The target is a coenzyme Q-binding protein COQ10 START domain-containing protein from Aspergillus.

Target sequence: MDGTTMEQPATPTIQPGDAVLQLQSSVLIDAPIAAVWNALTDTSTWAKWNQFVPRVTMRAQQPDSPSLPSVSSDQQQQQQQPLSPVLRQGSHATFHVRMNAASPGPQREATVHLTVTECSPPDLLATTTTTTNPRARIVWVNDAPAQGFLMSSLLTAERVHELSVVDVAVGGEGEGGKVKQMTRVRNWENQTGYLAYVVRWMYGRVLREDFEIWVQGLKEYVELV

Starting nanobody binder, numbered sequentially: QVQLVESGGGSVQAGGSLRLSCVASGDVSKIILIGWFRQAPGKEREGVAALLKVLGKNYYADSVKGRFTVSLDNAKNTVYLQMNSLKPEDTALYYCAALTGLVGPYVDDEDFDYWGQGTQVTVSA

Predicted structure:
């Protein structure tokens, strides 16, 4: 059994049957979904918990909110706000990746350019539908323009995080059937293209471990605060 | 270390053909991918074709598919780019490049470790 034998959900453009490399991890975190989401999307926290991707360079972003005929645009076009470390839809980021996160010692970091194509934060205030637990989702994909035309054609990679609030039974039976709300994080990636075969062959096992390190690091960090 | 030397560039009329050569030397057994790139004046460098050595697979940019062919002579450690039906828009400085190690699960042009000096191709109308 290698890193590609388990079935997993589609990513936005890659069905499971078309994926060459499939990676996934999942964790339950004893923390509110907003706290988990904030740690996940605020890349300034990643040096503290993310042994797989400890450093991120933000290259470009869309403004925080959709700009309607917005206020004063002249002076701010060139020297607008500094780029935020928070991932949101339209962010273009470079992840600096330790390919073998579990290994001690120095290692060369891989450079991965990506863009956030979906970002749905938890909607803690919406009540227009009946009692569904809050959910959140962020998707990033390889940033084809930043990776060059040829290389982006050899590999397509799509990474999804979904967060949900789940009710977990705690305590005994009888009247003590208490429920605790926890946050489930599902993290998965599909890769396709000829280079994905080489990635699977060379790094499949190590990447599967790295995906576990990712979600476990997130859990440990958020549960301490 | 790997060294790459391109040759075979020149001037031709539209519709003509050229064959570029890329001779690899040094630690050639470590090469995973050899790519051909080009850069026209005032334009960004772009990938043209690649040979994925470990799988024996070739890839071509849409703009050259059907006109360009990559091949490998293992005995001479030489990768060829056969360019047929050349157009003026193919005018560029052509480079070969080698990738000797995947550092991560996503690859970009900056991950190519070794580059040749380039050979000029000029196609006149």
């Amino acid at each position: 059994m290698d890193g590609t034998t388990m079935e997993q959900p589609a990513t936005p453009t890659i069905q499971p049957g078309d994926a060459v490399l499939q990676l996934q991890s999942s964790v339950l975190i004893d923390a509110p979904i907003a706290a988990v989401w904030n740690a996940l999307t605020d890349t300034s926290t990643w040096a503290k918990w993310n042994q797989f991707v400890p450093r991120v360079t933000m290259r470009a972003q869309q403004p925080d909110s959709p700009s309607l005929p917005s206020v004063s645009s002249d002076q701010q076009q060139q020297q607008q706000q500094p780029l935020s470390p928070v991932l949101r839809q339209g962010s273009h980021a470079t992840f600096h990746v330790r390919m073998n996160a579990a290994s001690p010692g120095p290692q060369r970091e891989a450079t991965v350019h990506l863009t956030v194509t979906e970002c749905s934060p938890p909607d803690l205030l919406a009540t227009t539908t009946t009692t569904t637990n809050p959910r959140a989702r962020i998707v990033w994909v390889n940033d084809a323009p930043a990776q060059g035309f040829l290389m982006s054609s050899l590999l397509t990679a799509e990474r999804v995080h979904e967060l949900s609030v789940v009710d977990v039974a705690v305590g005994g039976e009888g009247e003590g059937g208490k429920v605790k709300q926890m946050t489930r994080v599902r993290n998965w990636e599909n890769q396709t293209g000829y280079l994905a075969y080489v990635v699977r062959w060379m790094y499949g096992r190590v990447l599967r471990e790295d995906f576990e390190i990712w979600v476990q690091g997130l859990k440990e960090y958020v549960e301490l605060v | 270390q790997v060294q790459l030397v391109e040759s075979g560039g020149g001037s031709v009329q539209a519709g003509g053909s050229l064959r570029l050569s890329c001779v690899a030397s040094g630690d050639v057994s470590k090469i995973i991918l050899i790519g051909w790139f080009r850069q026209a004046p005032g334009k960004e460098r772009e990938g043209v074709a690649a040979l994925l050595k470990v799988l024996g697979k070739n890839y071509y940019a849409d703009s050259v598919k059907g006109r360009f062919t990559v091949s490998l002579d293992n005995a001479k450690n030489t990768v060829y780019l056969q360019m047929n039906s050349l157009k003026p828009e193919d005018t560029a400085l052509y480079y070969c490049a080698a990738l000797t190690g995947l550092v991560g699960p996503y690859v970009d042009d900056e991950d190519f470790d070794y580059w040749g000096q380039g050979t000029q191709v000029t196609v006149s109308a």

All structures and effects on binding here are computed predictions, not measurements.

## Candidate 1

Q: The binder's V103, in CDR3, rests against target R108 and A110. What does V103→E do?

A: It is expected to make little difference, so the starting design remains the parent sequence. Glutamate forms a salt bridge with target R108, which may only repay the packing lost with valine.

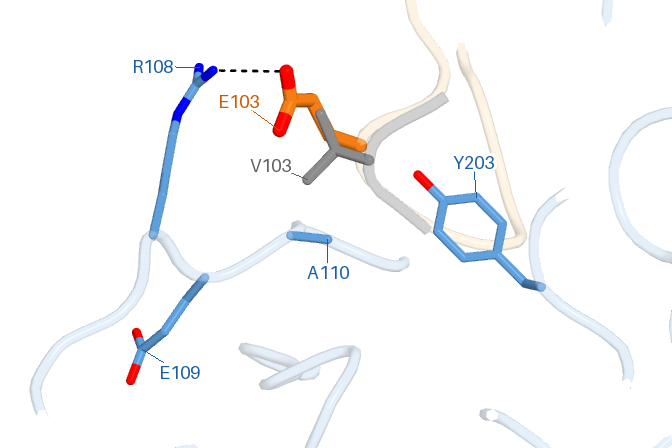
V103→E near target R108, A110 and Y203, with the old side chain gray, the new one orange and target residues blue. Here and below, any dashes link polar atoms that lie close in one sampled model; only those that persist from model to model count as bonds in the text.

## Candidate 2

Q: In the binder's CDR2, V54 only grazes target V198. How does V54→L fare?

A: No real change is expected, and valine stays. Leucine also just brushes V198, so its extra carbon probably buries little surface.

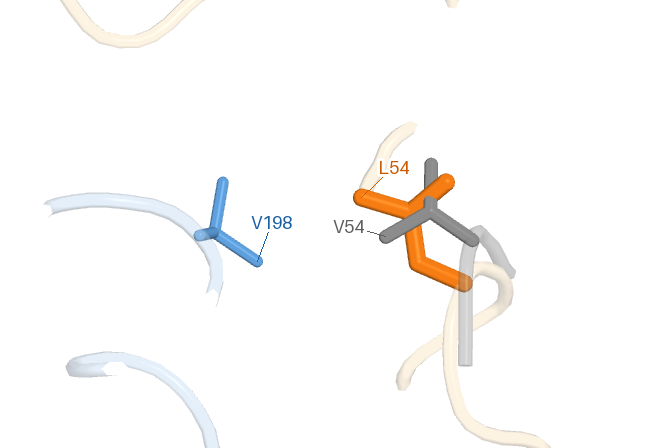
V54→L beside target V198.

## Candidate 3

Q: The binder's L52, also in CDR2, lies against Y194 and V198 on a target helix. What follows from L52→W?

A: This replacement is expected to hurt and is dropped. No reliable pose emerges, but the indole ring may be too bulky for the space beside the helix.

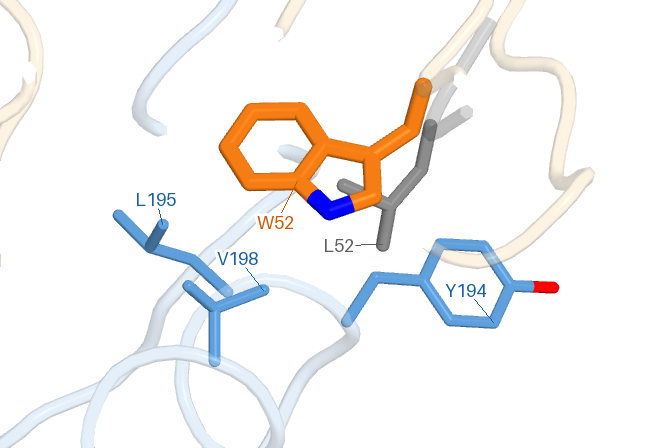
L52→W with target Y194, L195 and V198.

## Candidate 4

Q: The binder's CDR3 residue L102 contacts target V198, M202 and Y203, with a backbone hydrogen bond to Y203. What is the effect of L102→R?

A: The expected effect is neutral, so leucine is retained. Arginine leaves the hydrophobic patch and lies against target R108, close to a like charge. Elsewhere, binder V103 loses target A110, while binder I32 gains target V198, perhaps offsetting part of the cost.

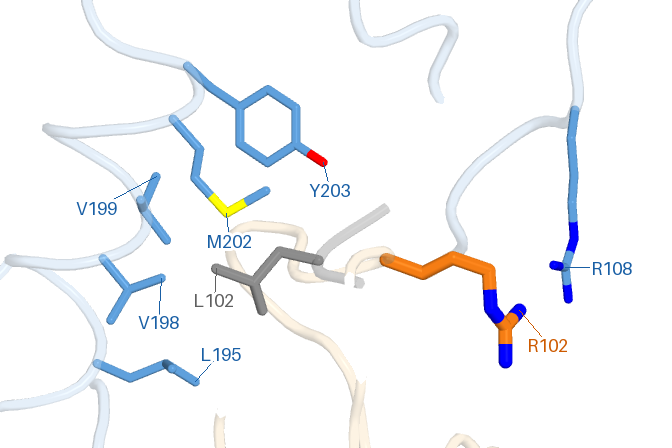
L102→R among target R108, V198, M202 and Y203.

## Candidate 5

Q: In the binder's CDR3, V103 meets target R108 and A110, and V107 meets target M151 and L195. How does V103→Y + V107→I compare with the parent sequence?

A: The two are expected to bind about equally, and neither replacement is kept. Tyrosine lies against target R108 and hydrogen-bonds to it, while isoleucine holds only L195. The new bond may balance the lost packing, though the separate effects are unknown.

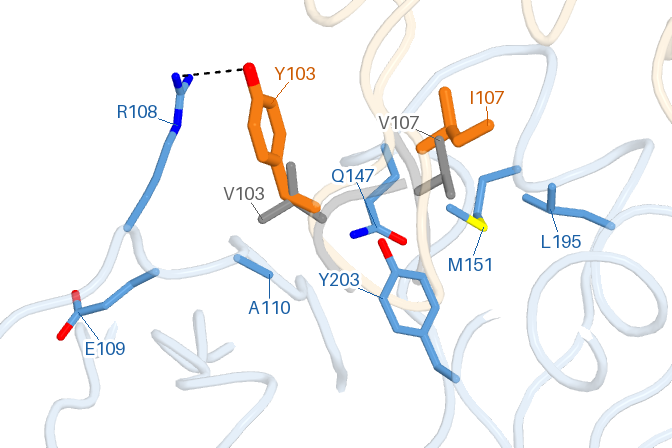
V103→Y + V107→I with target R108, A110, M151 and L195.

## Candidate 6

Q: What happens when V103→L lengthens the binder side chain that touches target R108 and A110?

A: Predicted binding stays about level, and the parent sequence stands. Leucine keeps both contacts, while binder Y106 loses its hydrogen bond to target E189. Position 103 appears to accept quite different side chains without rewarding them.

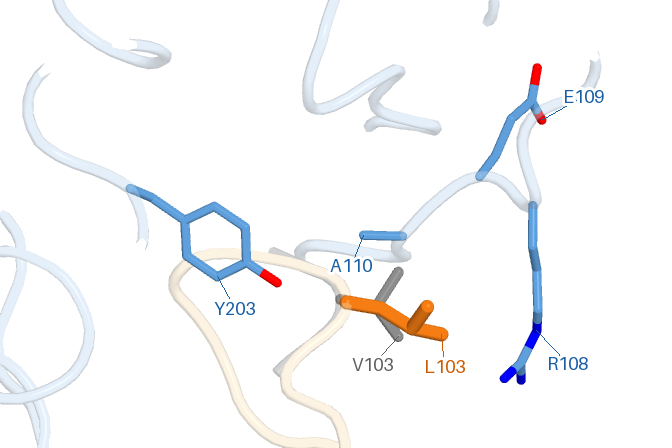
V103→L next to target R108 and A110.

## Candidate 7

Q: The binder's L55, in CDR2, leans on target Y197. What comes of L55→R?

A: Arginine is expected to hurt, so leucine remains. The candidate cannot be placed on the target with confidence. Plausibly, a flexible, charged side chain covers the aromatic ring less well than leucine does.

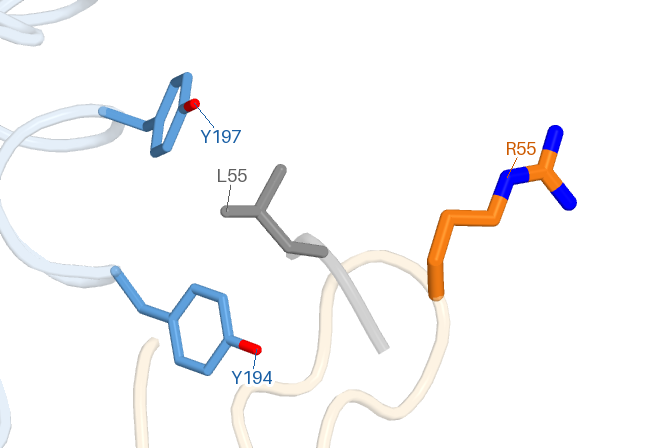
L55→R overlaid on the parent sequence's pose, near target Y194 and Y197.

## Candidate 8

Q: Binder L55 contacts target Y197, and binder P105, in CDR3, contacts target M99 and V199. What does L55→M + P105→D do?

A: Together they are expected to hurt, and both are discarded. There is no dependable pose, and neither replacement can be blamed alone. Aspartate would bring charge to a nonpolar patch and remove proline's rigidity, while methionine might fit Y197 less snugly.

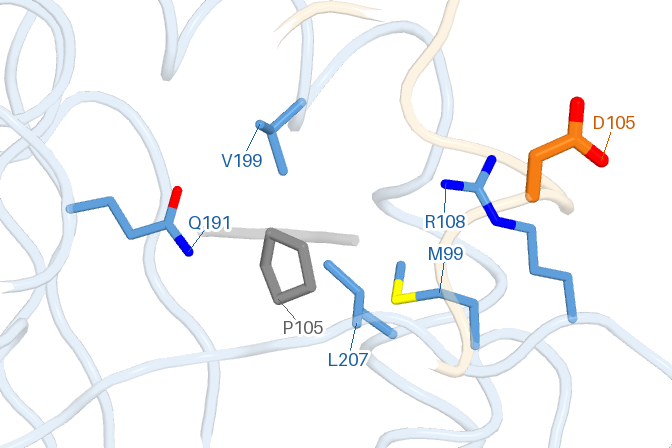
P105→D overlaid on the parent sequence's pose, near target M99, V199 and L207.

## Candidate 9

Q: L55→G removes the binder side chain that meets target Y197. What is the result?

A: The removal is expected to hurt and is not adopted. The pose is uncertain, but glycine offers no side chain for packing and may loosen CDR2. Taken with the arginine result, this suggests that leucine's hydrophobic contact matters.

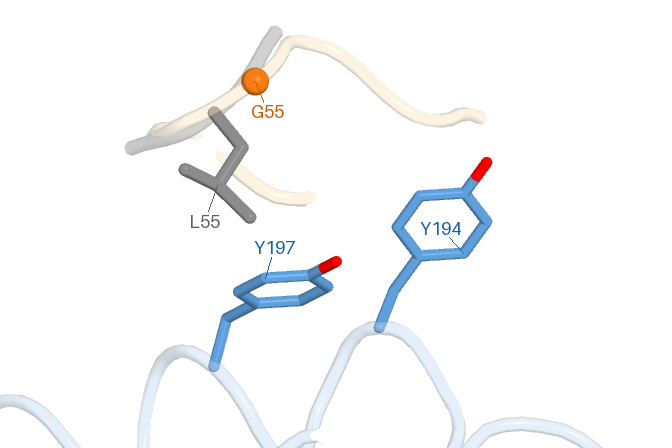
L55→G with target Y194 and Y197.

## Candidate 10

Q: In the binder's CDR3, Y106 sits among target V112, N142, L155 and A157 and hydrogen-bonds to E189. Binder D109 shares a backbone-to-backbone hydrogen bond with target Q147. How does Y106→S + D109→R fare?

A: The pair is expected to hurt, leaving the parent sequence in place. No trustworthy pose is available. Serine is probably too short to fill tyrosine's site, although the charge reversal at 109 could also contribute.

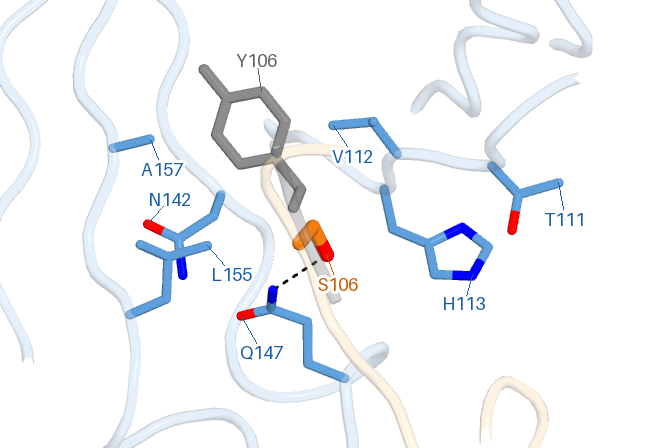
Y106→S amid target V112, N142, L155 and A157.

## Candidate 11

Q: Y106→I + D109→Y changes the same binder residues, one nestled by target V112 and E189, the other bonded to the backbone of target Q147. What happens?

A: This combination is also expected to hurt and is set aside, again without a reliable pose. Isoleucine is hydrophobic but lacks tyrosine's ring and hydroxyl. That loss, the added bulk at 109, or both may be responsible.

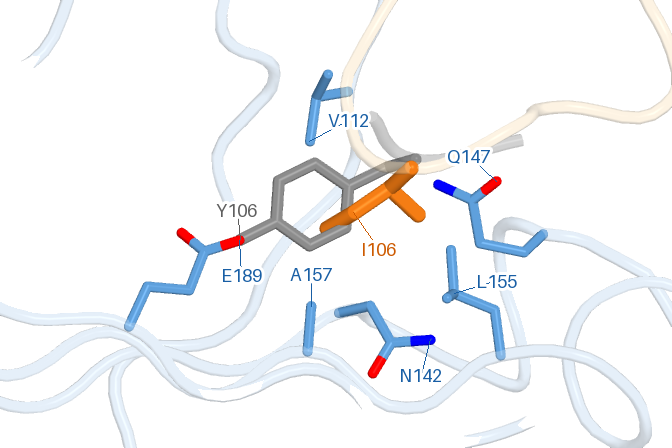
Y106→I amid target V112, N142, A157 and E189.

## Candidate 12

Q: The binder's I32, in CDR1, lightly touches target V198 and M202. Its D108, in CDR3, contacts target H113 and Q147 and hydrogen-bonds to H113. What does I32→L + D108→S do?

A: It is expected to help greatly, and this candidate becomes the parent sequence. L32 only skims target M202, while S108 keeps Q147 and gives up H113.

Other binder residues gain contacts: L52 with target L154, P105 with target V112, and D109 with target L150. Binder L33 and L102 lose their packing against target L154 and Y203, respectively. The replacements' own contacts do not explain the gain. The loops may settle into a better fit, but neither replacement can take the credit alone.

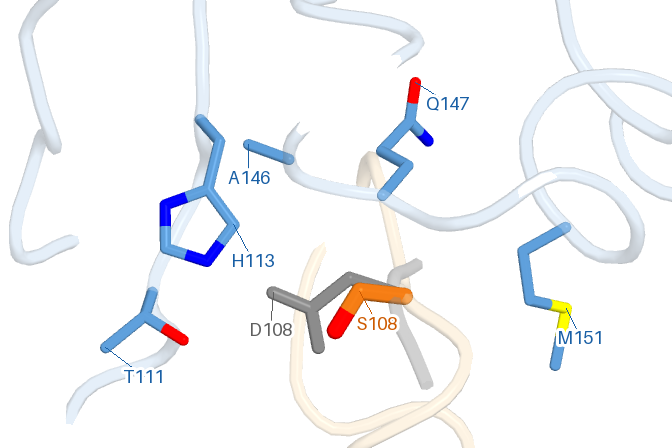
D108→S near target H113, A146 and Q147.

## Candidate 13

Q: Binder L52 now lies against target L154 and Y194. What is the effect of L52→V?

A: Valine is expected to help and is carried forward. It makes only glancing contact with target L154, Y194 and V198, and binder V103 eases away from target R108 and A110. Added contact therefore does not explain the result. Since tryptophan is predicted to hurt here, a smaller side chain may give CDR2 room to settle against the helix.

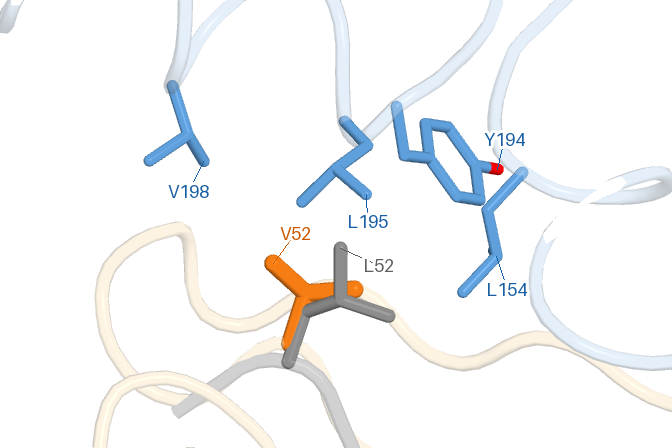
L52→V with target L154, Y194 and V198.

## Candidate 14

Q: Binder V103 now only grazes target M99, A110 and Y203. What does V103→E do in this setting?

A: It is expected to neither help nor hurt, so valine stays. The salt bridge with target R108 forms again. Its attraction may be cancelled by the cost of drawing both charges partly out of water.

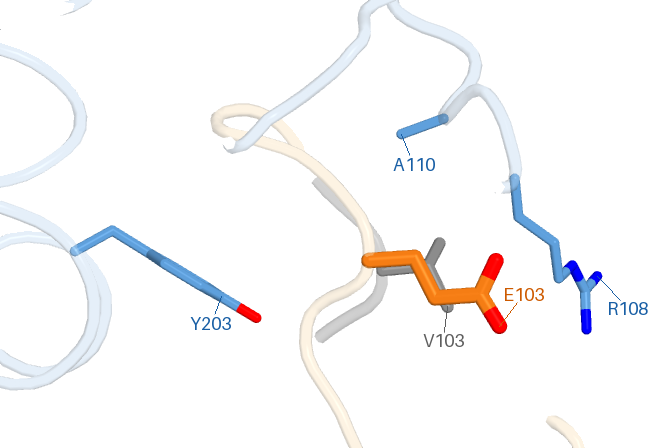
V103→E beside target R108, A110 and Y203.

## Candidate 15

Q: Binder L55 now contacts target Y194, Y197 and V198, and binder S108 contacts target Q147. How does L55→F + S108→R fare?

A: These replacements are expected to hurt badly, and neither is kept. Phenylalanine trades target Y194 for W201. The new arginine lies along target H113, A146 and Q147 and hydrogen-bonds to H113. Binder V54, V103 and P105 also gain contacts, but binder E110 loses its hydrogen bond to target H113, and binder Y106 no longer packs against target E189.

The larger side chains may displace interactions worth more than those they add, though the share of each is unknown.

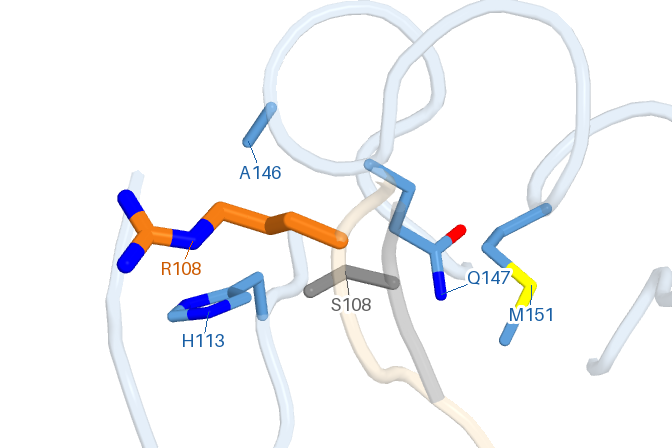
The binder's S108→R near target H113, A146 and Q147.

## Candidate 16

Q: The binder's V107 touches target M151 and makes a backbone hydrogen bond to target Q147. What follows from V107→P?

A: Proline is expected to help and joins the parent sequence. It preserves both interactions and adds contact with target L195. Its ring probably suits this nonpolar spot and may hold CDR3 in its bound shape, a constraint that neither valine nor isoleucine imposes as strongly.

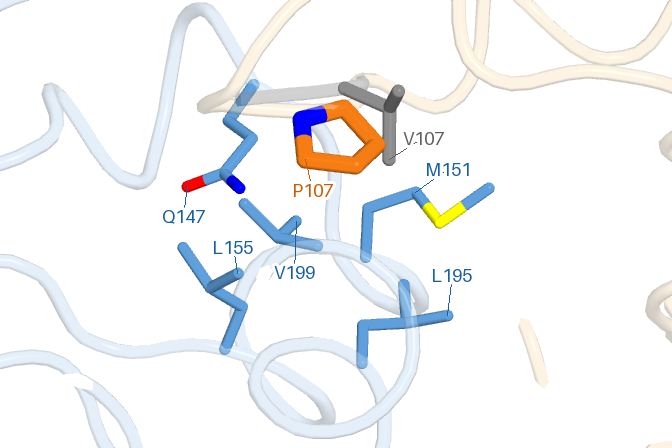
V107→P with target Q147, M151 and L195.

## The resulting design

The best design overall is candidate 16, which carries I32→L + L52→V + V107→P + D108→S. It is predicted to bind far better than the starting nanobody, and its interface is modelled with confidence.

Final sequence: QVQLVESGGGSVQAGGSLRLSCVASGDVSKILLIGWFRQAPGKEREGVAALVKVLGKNYYADSVKGRFTVSLDNAKNTVYLQMNSLKPEDTALYYCAALTGLVGPYPSDEDFDYWGQGTQVTVSA

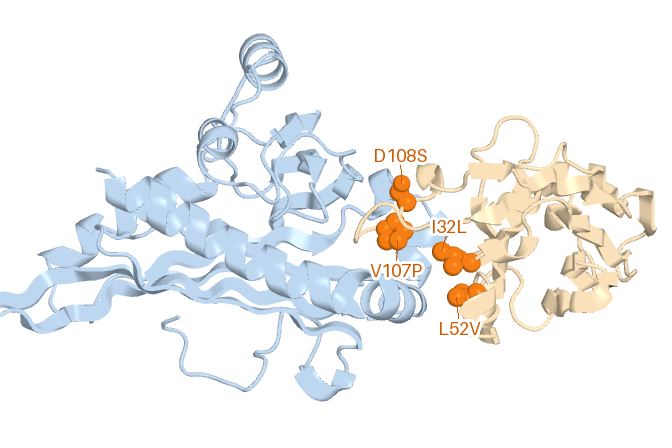
The final complex, with the target pale blue, the binder pale orange and side chains that differ from the start as orange spheres.

## What this target wants

The predictions favor a largely hydrophobic interface centred on CDR3. Binder L102 covers target V198, V199 and M202, while binder P105 meets target M99, V112 and L207, and binder P107 meets target M151 and L195. Binder Y106 supplies an aromatic ring and a hydrogen bond to target E189, and binder D109 bonds to the target backbone at Q147 and F149 through M151. Keeping P105, Y106 and D109 looks prudent, although each is only replaced alongside another residue.

The binder's framework contributes too, though these positions are not varied: F37, A50 and Y59 gather around target L150, and Y59 hydrogen-bonds to target S153.

Along the target helix bearing Y194 and Y197, the predictions favor a compact valine at binder position 52 and leucine at 55. They also favor a small serine at binder position 108, paired with leucine at 32. They disfavor tryptophan at 52, arginine or glycine at 55, and phenylalanine at 55 combined with arginine at 108. The replacements tried at binder positions 54, 102 and 103 bring no expected gain, even with a new salt bridge. Overall, the predictions seem to reward compact side chains and a well-seated CDR3 more than extra bulk or charge.